Side-chain swaps in a minibinder against a Pseudonocardia VapC toxin

Target, a type II toxin-antitoxin system VapC family toxin from Pseudonocardia: MTDIEVVIDTSVLVKWLHADNETEVAEPRVIREAHREGRLTAYILDVTPYELGNMLVGSLRWAPDRVADLLDTLLVICGPPLTPAPAWRRDAATLTTEHRLSFYDASFAAAARAMGTPLISADKKLLKPDLAMTATQFVEEHGNHIRKTP

Starting binder, 94 residues: DEEEEKEEHLEMLAELEERLKRIEEKFKKKNLSEKVRREIAKMIKVVKRMMKSLGKSIKNGDDGDDDGMSDDDIEALLDFLDDALDVIEDKLSQ

Co-folded model of the target and the binder:
């Protein structure tokens, strides 16, 4: 139906699963629904399950076996994560230095750049240099197609 | 109240479990390549396991409740299971 492809980072993905003390929850969940219904394809990176697991178990203290089962289910929903090519890693290293990012944050940006897709993030370090856009910005830009308007 | 919400969540989960049973029946009858059959079987196993662990969390309440999971989080996980079932059904239709 559509060729819309996006990379989402962990800051957006966690909002698919958890709302407490999170801002901007509705728009990430619109993206999840659009992905489910084939109106867009949302990609995650190979490090994303590790980052999500660390947040859910380490920070939110969710039960370990539930988190393990959830991470396996995430792969059913999102399919195989993207694995960076050597060129992506080189770009990530440059972005790390240029924008004072963690290598992990830079890797999300590098993947999206290599694919020619937007990166959706809530992280100011990615938003400020325009390496990503917020879920709100993305949904408003693609609103008619992404929202299942009655 | 909390008991009413717990019962609603368990009812929603039971509905998803019944949906999975229907998916399993279709899966048994469908003529699929061996690769696709193995792939779907893995997806079904994964989803079943998550249903079991979420059900335990809902029923026990106090066992895993203080692990940071709110009622809204439970509902998001039920929606997550529904999404996974959609993916499995779509794959069965291919």
């Amino acid at each position: 139906m559509t060729d819309i492809e996006v990379v989402i980072d962990t800051s957006v993905l966690v909002k698919w699963l958890h709302a407490d003390n999170e801002t901007e929850v509705a728009e990430p969940r619109v993206i999840r629904e659009a992905h489910r219904e084939g109106r867009l394809t949302a990609y995650i990176l190979d490090v994303t399950p590790y980052e999500l697991g660390n947040m859910l178990v380490g920070s939110l203290r969710w039960a370990p076996d539930r988190v393990a089962d959830l991470l396996d289910t995430l792969l059913v929903i999102c399919g195989p994560p993207l694995t960076p090519a050597p060129a992506w890693r080189r770009d990530a290293a440059t972005l790390t230095t240029e924008h004072r990012l963690s290598f992990y944050d830079a890797s999300f940006a590098a993947a999206a750049r290599a694919m020619g897709t937007p990166l959706i993030s809530a992280d100011k370090k990615l938003l400020k240099p325009d390496l990503a856009m917020t879920a709100t910005q993305f949904v408003e830009e693609h609103g008619n197609h992404i929202r299942k308007t009655p | 109240d909390e008991e009413e919400e717990k019962e609603e969540h368990l009812e929603m989960l039971a509905e998803l479990e019944e949906r999975l049973k229907r998916i399993e029946e279709k899966f048994k009858k469908k003529n699929l390549s061996e690769k696709v059959r193995r792939e779907i079987a893995k997806m079904i196993k994964v989803v079943k396991r998550m249903m079991k662990s979420l059900g335990k969390s809902i029923k026990n309440g106090d066992d895993g409740d203080d692990d940071g999971m709110s009622d809204d989080d439970i509902e998001a996980l039920l929606d997550f299971l529904d999404d996974a079932l959609d993916v499995i059904e779509d794959k069965l239709s291919q």

The site is mostly helical. The target presents a nonpolar patch of L17, L70, L74, V76 and I77 around T73, with R32 and R36 on one side, R66, D69 and D72 on another, and H18 and W62 in nearby loops. The binder meets it with helices 2 and 3 and the loop between them. All structures and outcomes here are predictions from a structural model, unverified by measurement. Each candidate is made from the best design so far, the parent, and compared with it.

Once D73->Y is introduced, the binder is predicted to bind far more weakly. Its D73, in helix 3, hydrogen bonds to target H18 and rests against W62. Tyrosine lies against target L17, L60 and W62 but gives up that bond, and binder M50, S53 and L77 also lose contacts. The ring probably both removes a polar anchor and disturbs the fit. The parent stays.

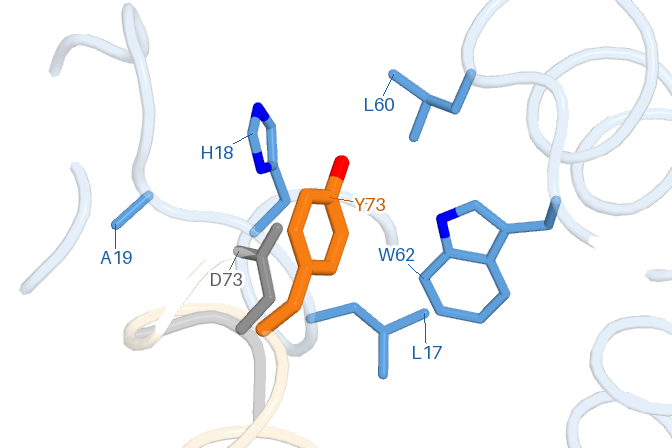
D73->Y near target L17, H18, L60 and W62, with the old side chain gray, the new one orange and target residues blue. The close-ups each come from a single predicted structure, whose polar contacts are dashed; some don't hold up in repeat predictions, and the text doesn't count them.

As for S57->D/D86->N, the modelled binding ends up about as before. In helix 2, binder position 57 trades a hydrogen bond to target R66 for a salt bridge, while binder D67 loses its own bridge to that arginine. In helix 3, N86 still touches target R36 but cannot pair with its charge. Binder R49 gains a bridge to target D69. Gains and losses may cancel, and neither swap is kept.

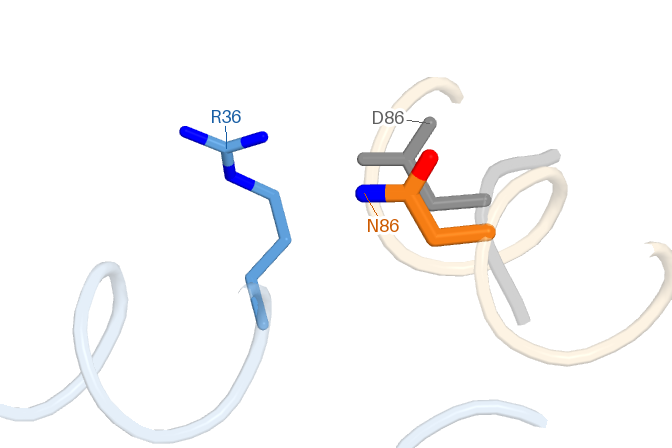
D86->N beside target R36.

The predicted outcome of D72->A for engagement of the target is essentially no change. Binder D72, in helix 3, has no steady partner, and alanine only grazes target A19. Little seems to be at stake here in this parent, which stays.

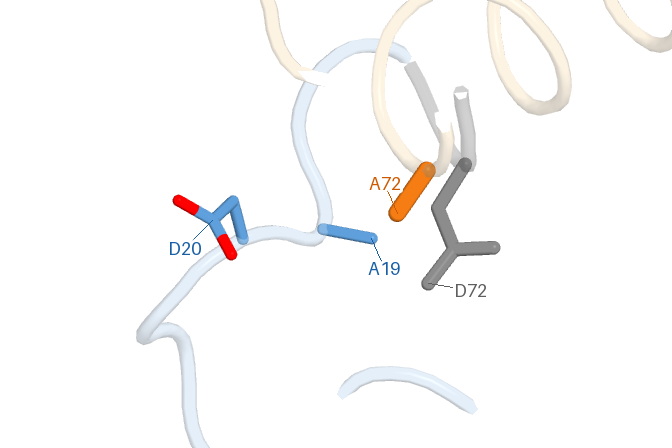
D72->A near target A19 and D20.

L77->W makes the binder bind far worse in the model. Binder L77, in helix 3, sits against target W62 and L70. With tryptophan the binder cannot be placed reliably, so there are no new contacts to read. A plausible inference is that the indole is too large for this space. The swap is dropped.

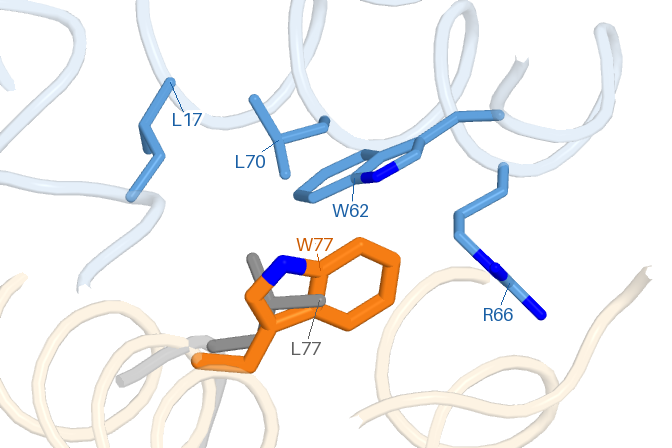
L77->W with target L17, W62, R66 and L70.

Variant V46->I/A84->G is predicted to be affinity-enhancing. In helix 2, I46 covers the same target D72, T73 and V76 as valine did, with an extra carbon. In helix 3, glycine gives up the methyl that rested on target I77 and only brushes V76 and I77. Binder D72 also gains a salt bridge to target R29. Fuller packing at 46 or extra room at 84 could be responsible, but neither is tested alone. Both enter the new parent.

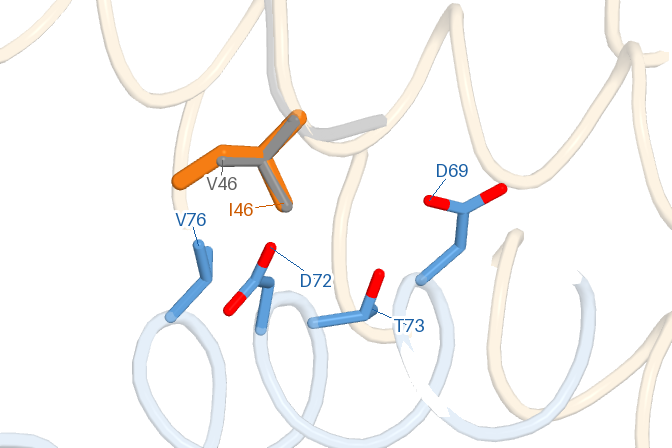
V46->I with target D69, D72, T73 and V76.

The D83->T variant's computed binding underperforms the parent's. Binder D83, in helix 3, forms salt bridges with target R32 and R36. Threonine keeps the contact with R36 and I77 but has no charge to offer, so the lost bridges are the likely cost. D83 stays.

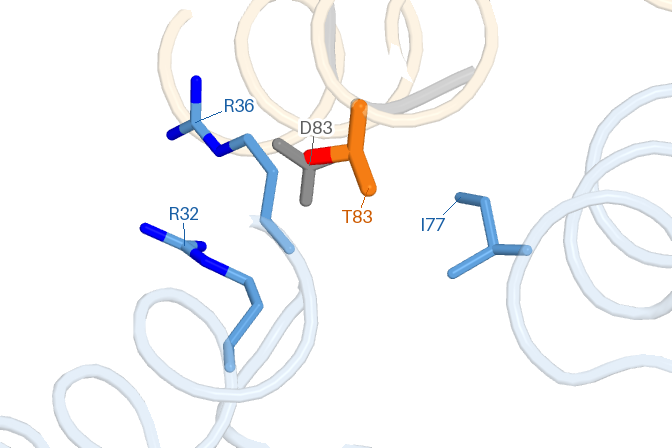
D83->T with target R32, R36 and I77.

Once S57->L/D83->T is introduced, the binder is expected to be weaker. T83 again lacks the bridges to target R32 and R36. Binder L57 leans on target R66 where serine hydrogen bonded to it, and binder S53 moves its hydrogen bond from target D69 to R66. Binder D79 also comes near the like charge of target E33. Since D83->T is unfavorable alone, leucine's own effect is unclear. Neither is kept.

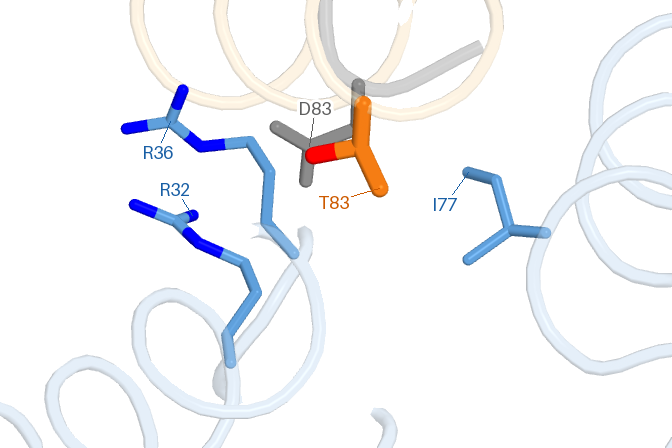
D83->T, made alongside S57->L, with target R32, R36 and I77.

As for D86->E, the binder is predicted to bind about as well as before. The longer acid keeps both the contact and the salt bridge with target R36, which fits the unchanged result. Binder R19, in helix 1, now lies near that same arginine, with no evident net cost. The parent stays.

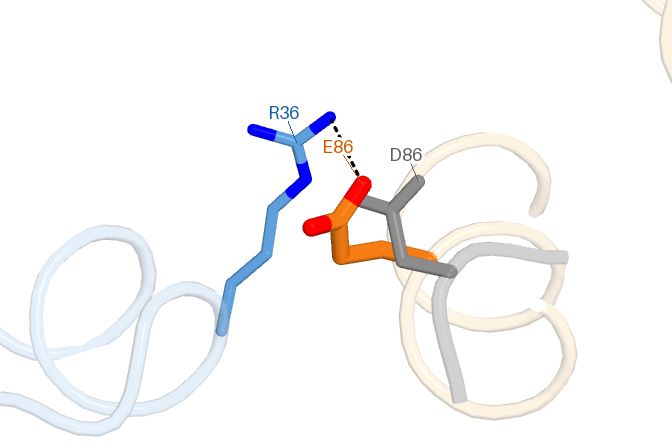
D86->E beside target R36.

The outcome of R49->S/M50->W is a large loss in predicted binding. In the parent's helix 2, R49 pairs with target D69, and M50 lies across target D69, L70 and T73. The candidate has no dependable modelled position on the target. Losing the charge pair or forcing a rigid ring into the place of a flexible methionine could each explain this, and the two cannot be separated. Both are dropped.

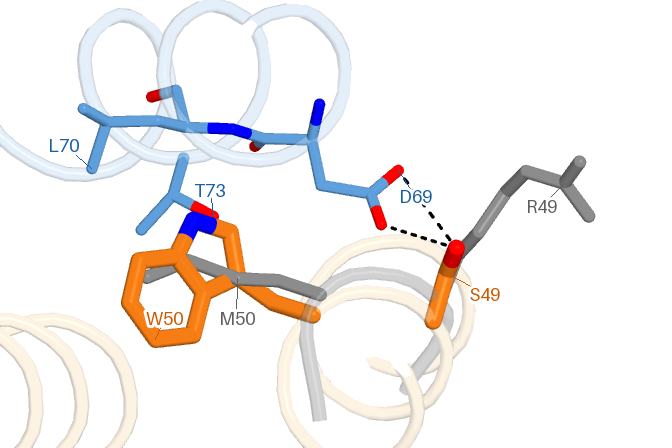
R49->S/M50->W with target D69, L70 and T73.

M69->Q/D83->L makes the computed binding far worse. Binder M69, in the loop, rests on target R66, whereas glutamine finds no lasting partner. Binder L83 touches target R32, R36 and I77 but forms no salt bridges, and binder L77 loses contact with target L70. As with threonine, nonpolar contact seems a poor substitute for charge at 83, though the loop swap may share the blame. The parent stays.

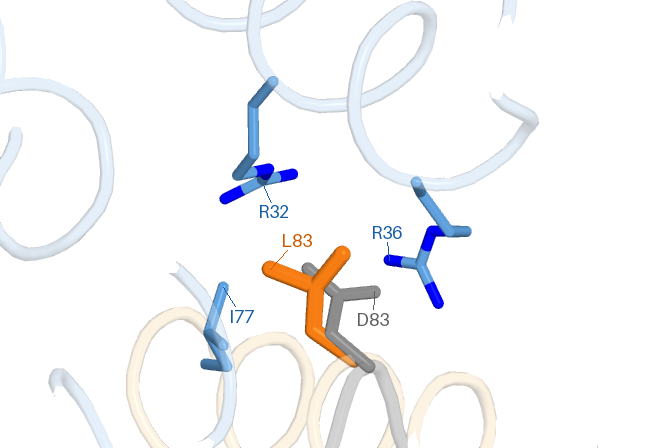
D83->L with target R32, R36 and I77.

Variant D67->S/F80->W is predicted to be strongly affinity-lowering. Binder F80, in helix 3, sits amid target L17, L70, T73, L74 and I77. Tryptophan keeps these, reaches target W16 and hydrogen bonds to the backbone of L70, yet binder M50 loses target L70 and binder S53 loses its bond to target D69. In the loop, S67 gives up the salt bridge to target R66 and the contact with W62. The bigger ring may push helix 2 aside, or the lost bridge may dominate. Neither swap is kept.

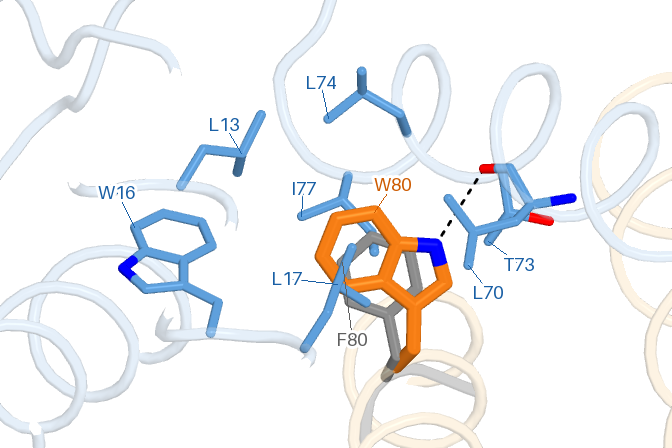
F80->W with target W16, L17, L70, T73, L74 and I77.

The D73->A variant's modelled binding falls far below the parent's. Alanine still touches target W62 but loses H18 and the hydrogen bond to it. A small side chain now fares as badly as the large tyrosine, which points to the missing polar interaction more than to size. Binder D73 stays.

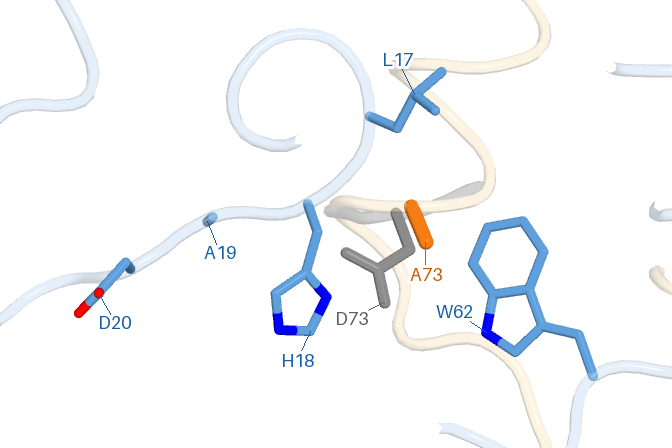
D73->A with target L17, H18, A19 and W62.

Once S70->T is introduced, the binder is predicted to be neither tighter nor weaker. This binder loop position makes no steady target contact with either side chain, so the added methyl has little to act on. The swap is not kept.

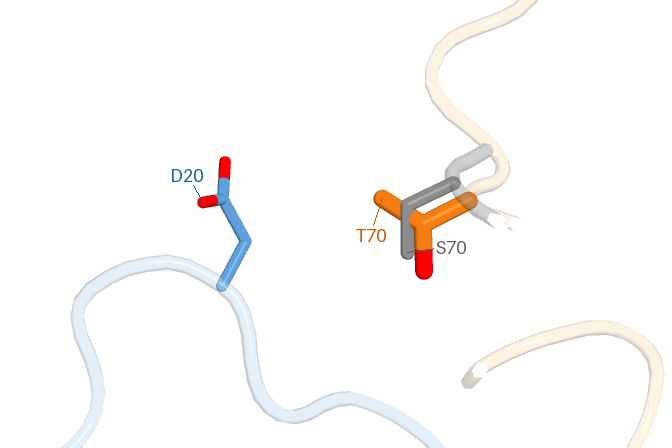
S70->T near target D20.

As for G68->K/D86->L, the binder ends up binding better in the model. Binder G68, in the loop, only skims target W62, and lysine has no stable target partner. L86 gives up the salt bridge with target R36 but stays against it, perhaps along the nonpolar stem of the arginine. Binder R19 comes near the like charge of R36. These contacts do not explain the gain, and neither swap can be credited alone. Both join the parent.

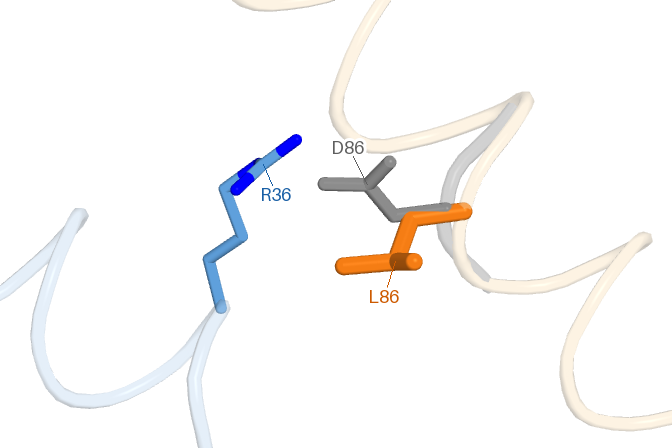
D86->L beside target R36.

The predicted outcome of L77->S for engagement of the target is an improvement. Binder leucine lay against target W62 and L70, while serine only lightly meets R66 and L70. The new contacts appear in the loop, where binder D62 settles against target W62 and A63 and hydrogen bonds to the A63 backbone. A smaller residue may let the loop close in, which would also fit the poor result with tryptophan. S77 is carried forward.

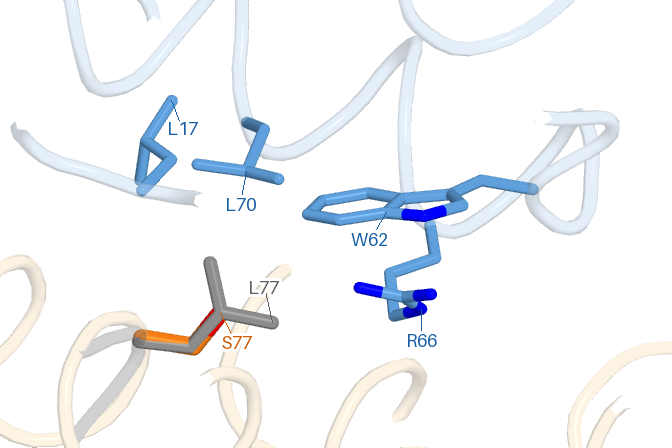
L77->S with target L17, W62, R66 and L70.

L13->V/D83->T makes the binder bind worse, by prediction. Binder position 13, in helix 1, has no steady target contact before or after. T83 again forfeits the bridges to target R32 and R36, while binder R49 loses its bridge to target D72 and binder S53 its bond to target D69. The result resembles D83->T alone, so valine need not be the cause. The parent stays.

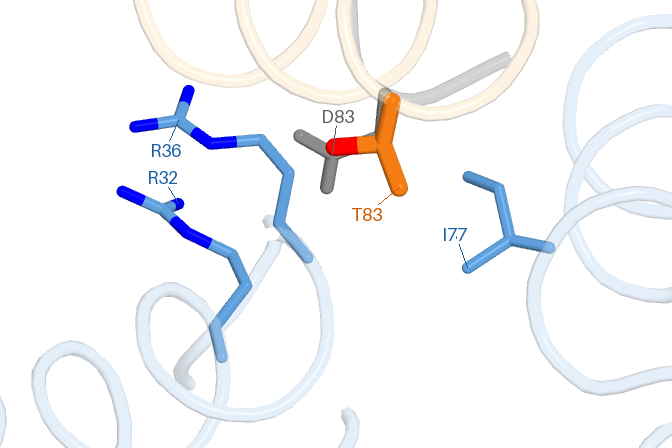
D83->T, made alongside L13->V, with target R32, R36 and I77.

Variant M43->D/D83->T is computed to be affinity-lowering. In helix 2, D43 still touches target V76 but puts a charge against a nonpolar side chain that methionine suits better. T83 lacks the arginine bridges, and binder D62 loses its contact with target W62 and its bond to the A63 backbone. With D83->T present, any separate cost at 43 is unresolved. Both swaps are dropped.

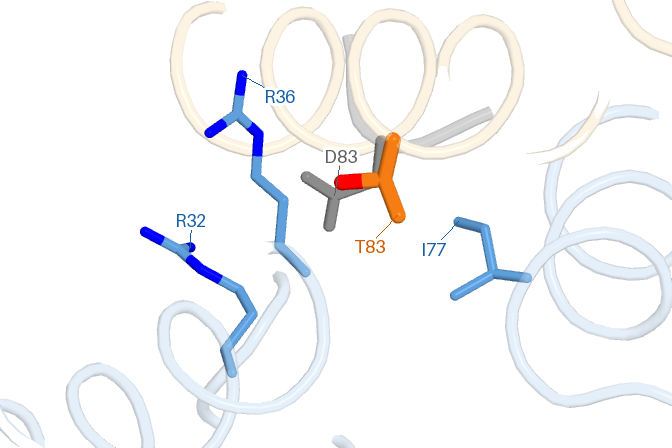
D83->T, made alongside M43->D, with target R32, R36 and I77.

The best design overall carries V46->I/G68->K/L77->S/A84->G/D86->L. It is predicted to bind far better than the start, with a confidently modelled interface.

Final binder: DEEEEKEEHLEMLAELEERLKRIEEKFKKKNLSEKVRREIAKMIKIVKRMMKSLGKSIKNGDDGDDDKMSDDDIEASLDFLDDGLLVIEDKLSQ

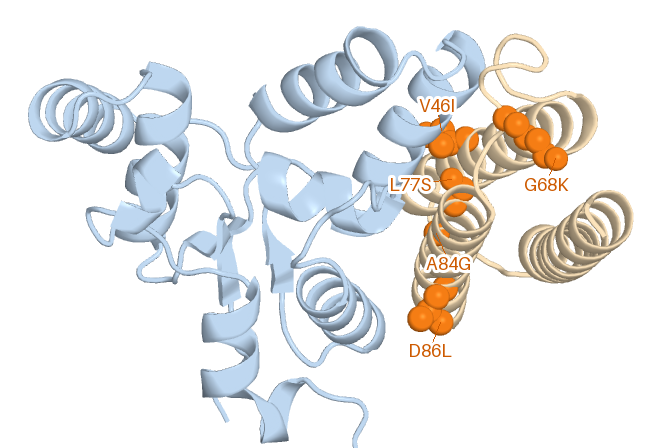
The final complex, with the target pale blue, the binder pale orange and side chains that differ from the start as orange spheres.

The predictions favor a nonpolar center flanked by well-placed acids. Binder F80 occupies the target patch of L17, L70, T73, L74 and I77, with A76 against L17. Binder M43, I46, M50 and V87 extend the cover over target T73 and V76. The clearest polar needs are aspartate at binder 73, hydrogen bonded to target H18, and at binder 83, paired with target R32 and R36. In the final model, binder D62, D72 and D82 also pair with target R66, R29 and R36, respectively, while binder R49 and S53 answer target D72 and D69.

The predictions also favor a small side chain at binder 77, apparently leaving room for the loop to meet target W62 and A63. Binder 86 does not need a charge, and binder 70 is indifferent between serine and threonine. What they disfavor is removing the acid at binder 73 or 83, or placing tryptophan at 77. Tryptophan at 50 or 80 is suspect too, although each is seen only with a second swap that removes a salt bridge.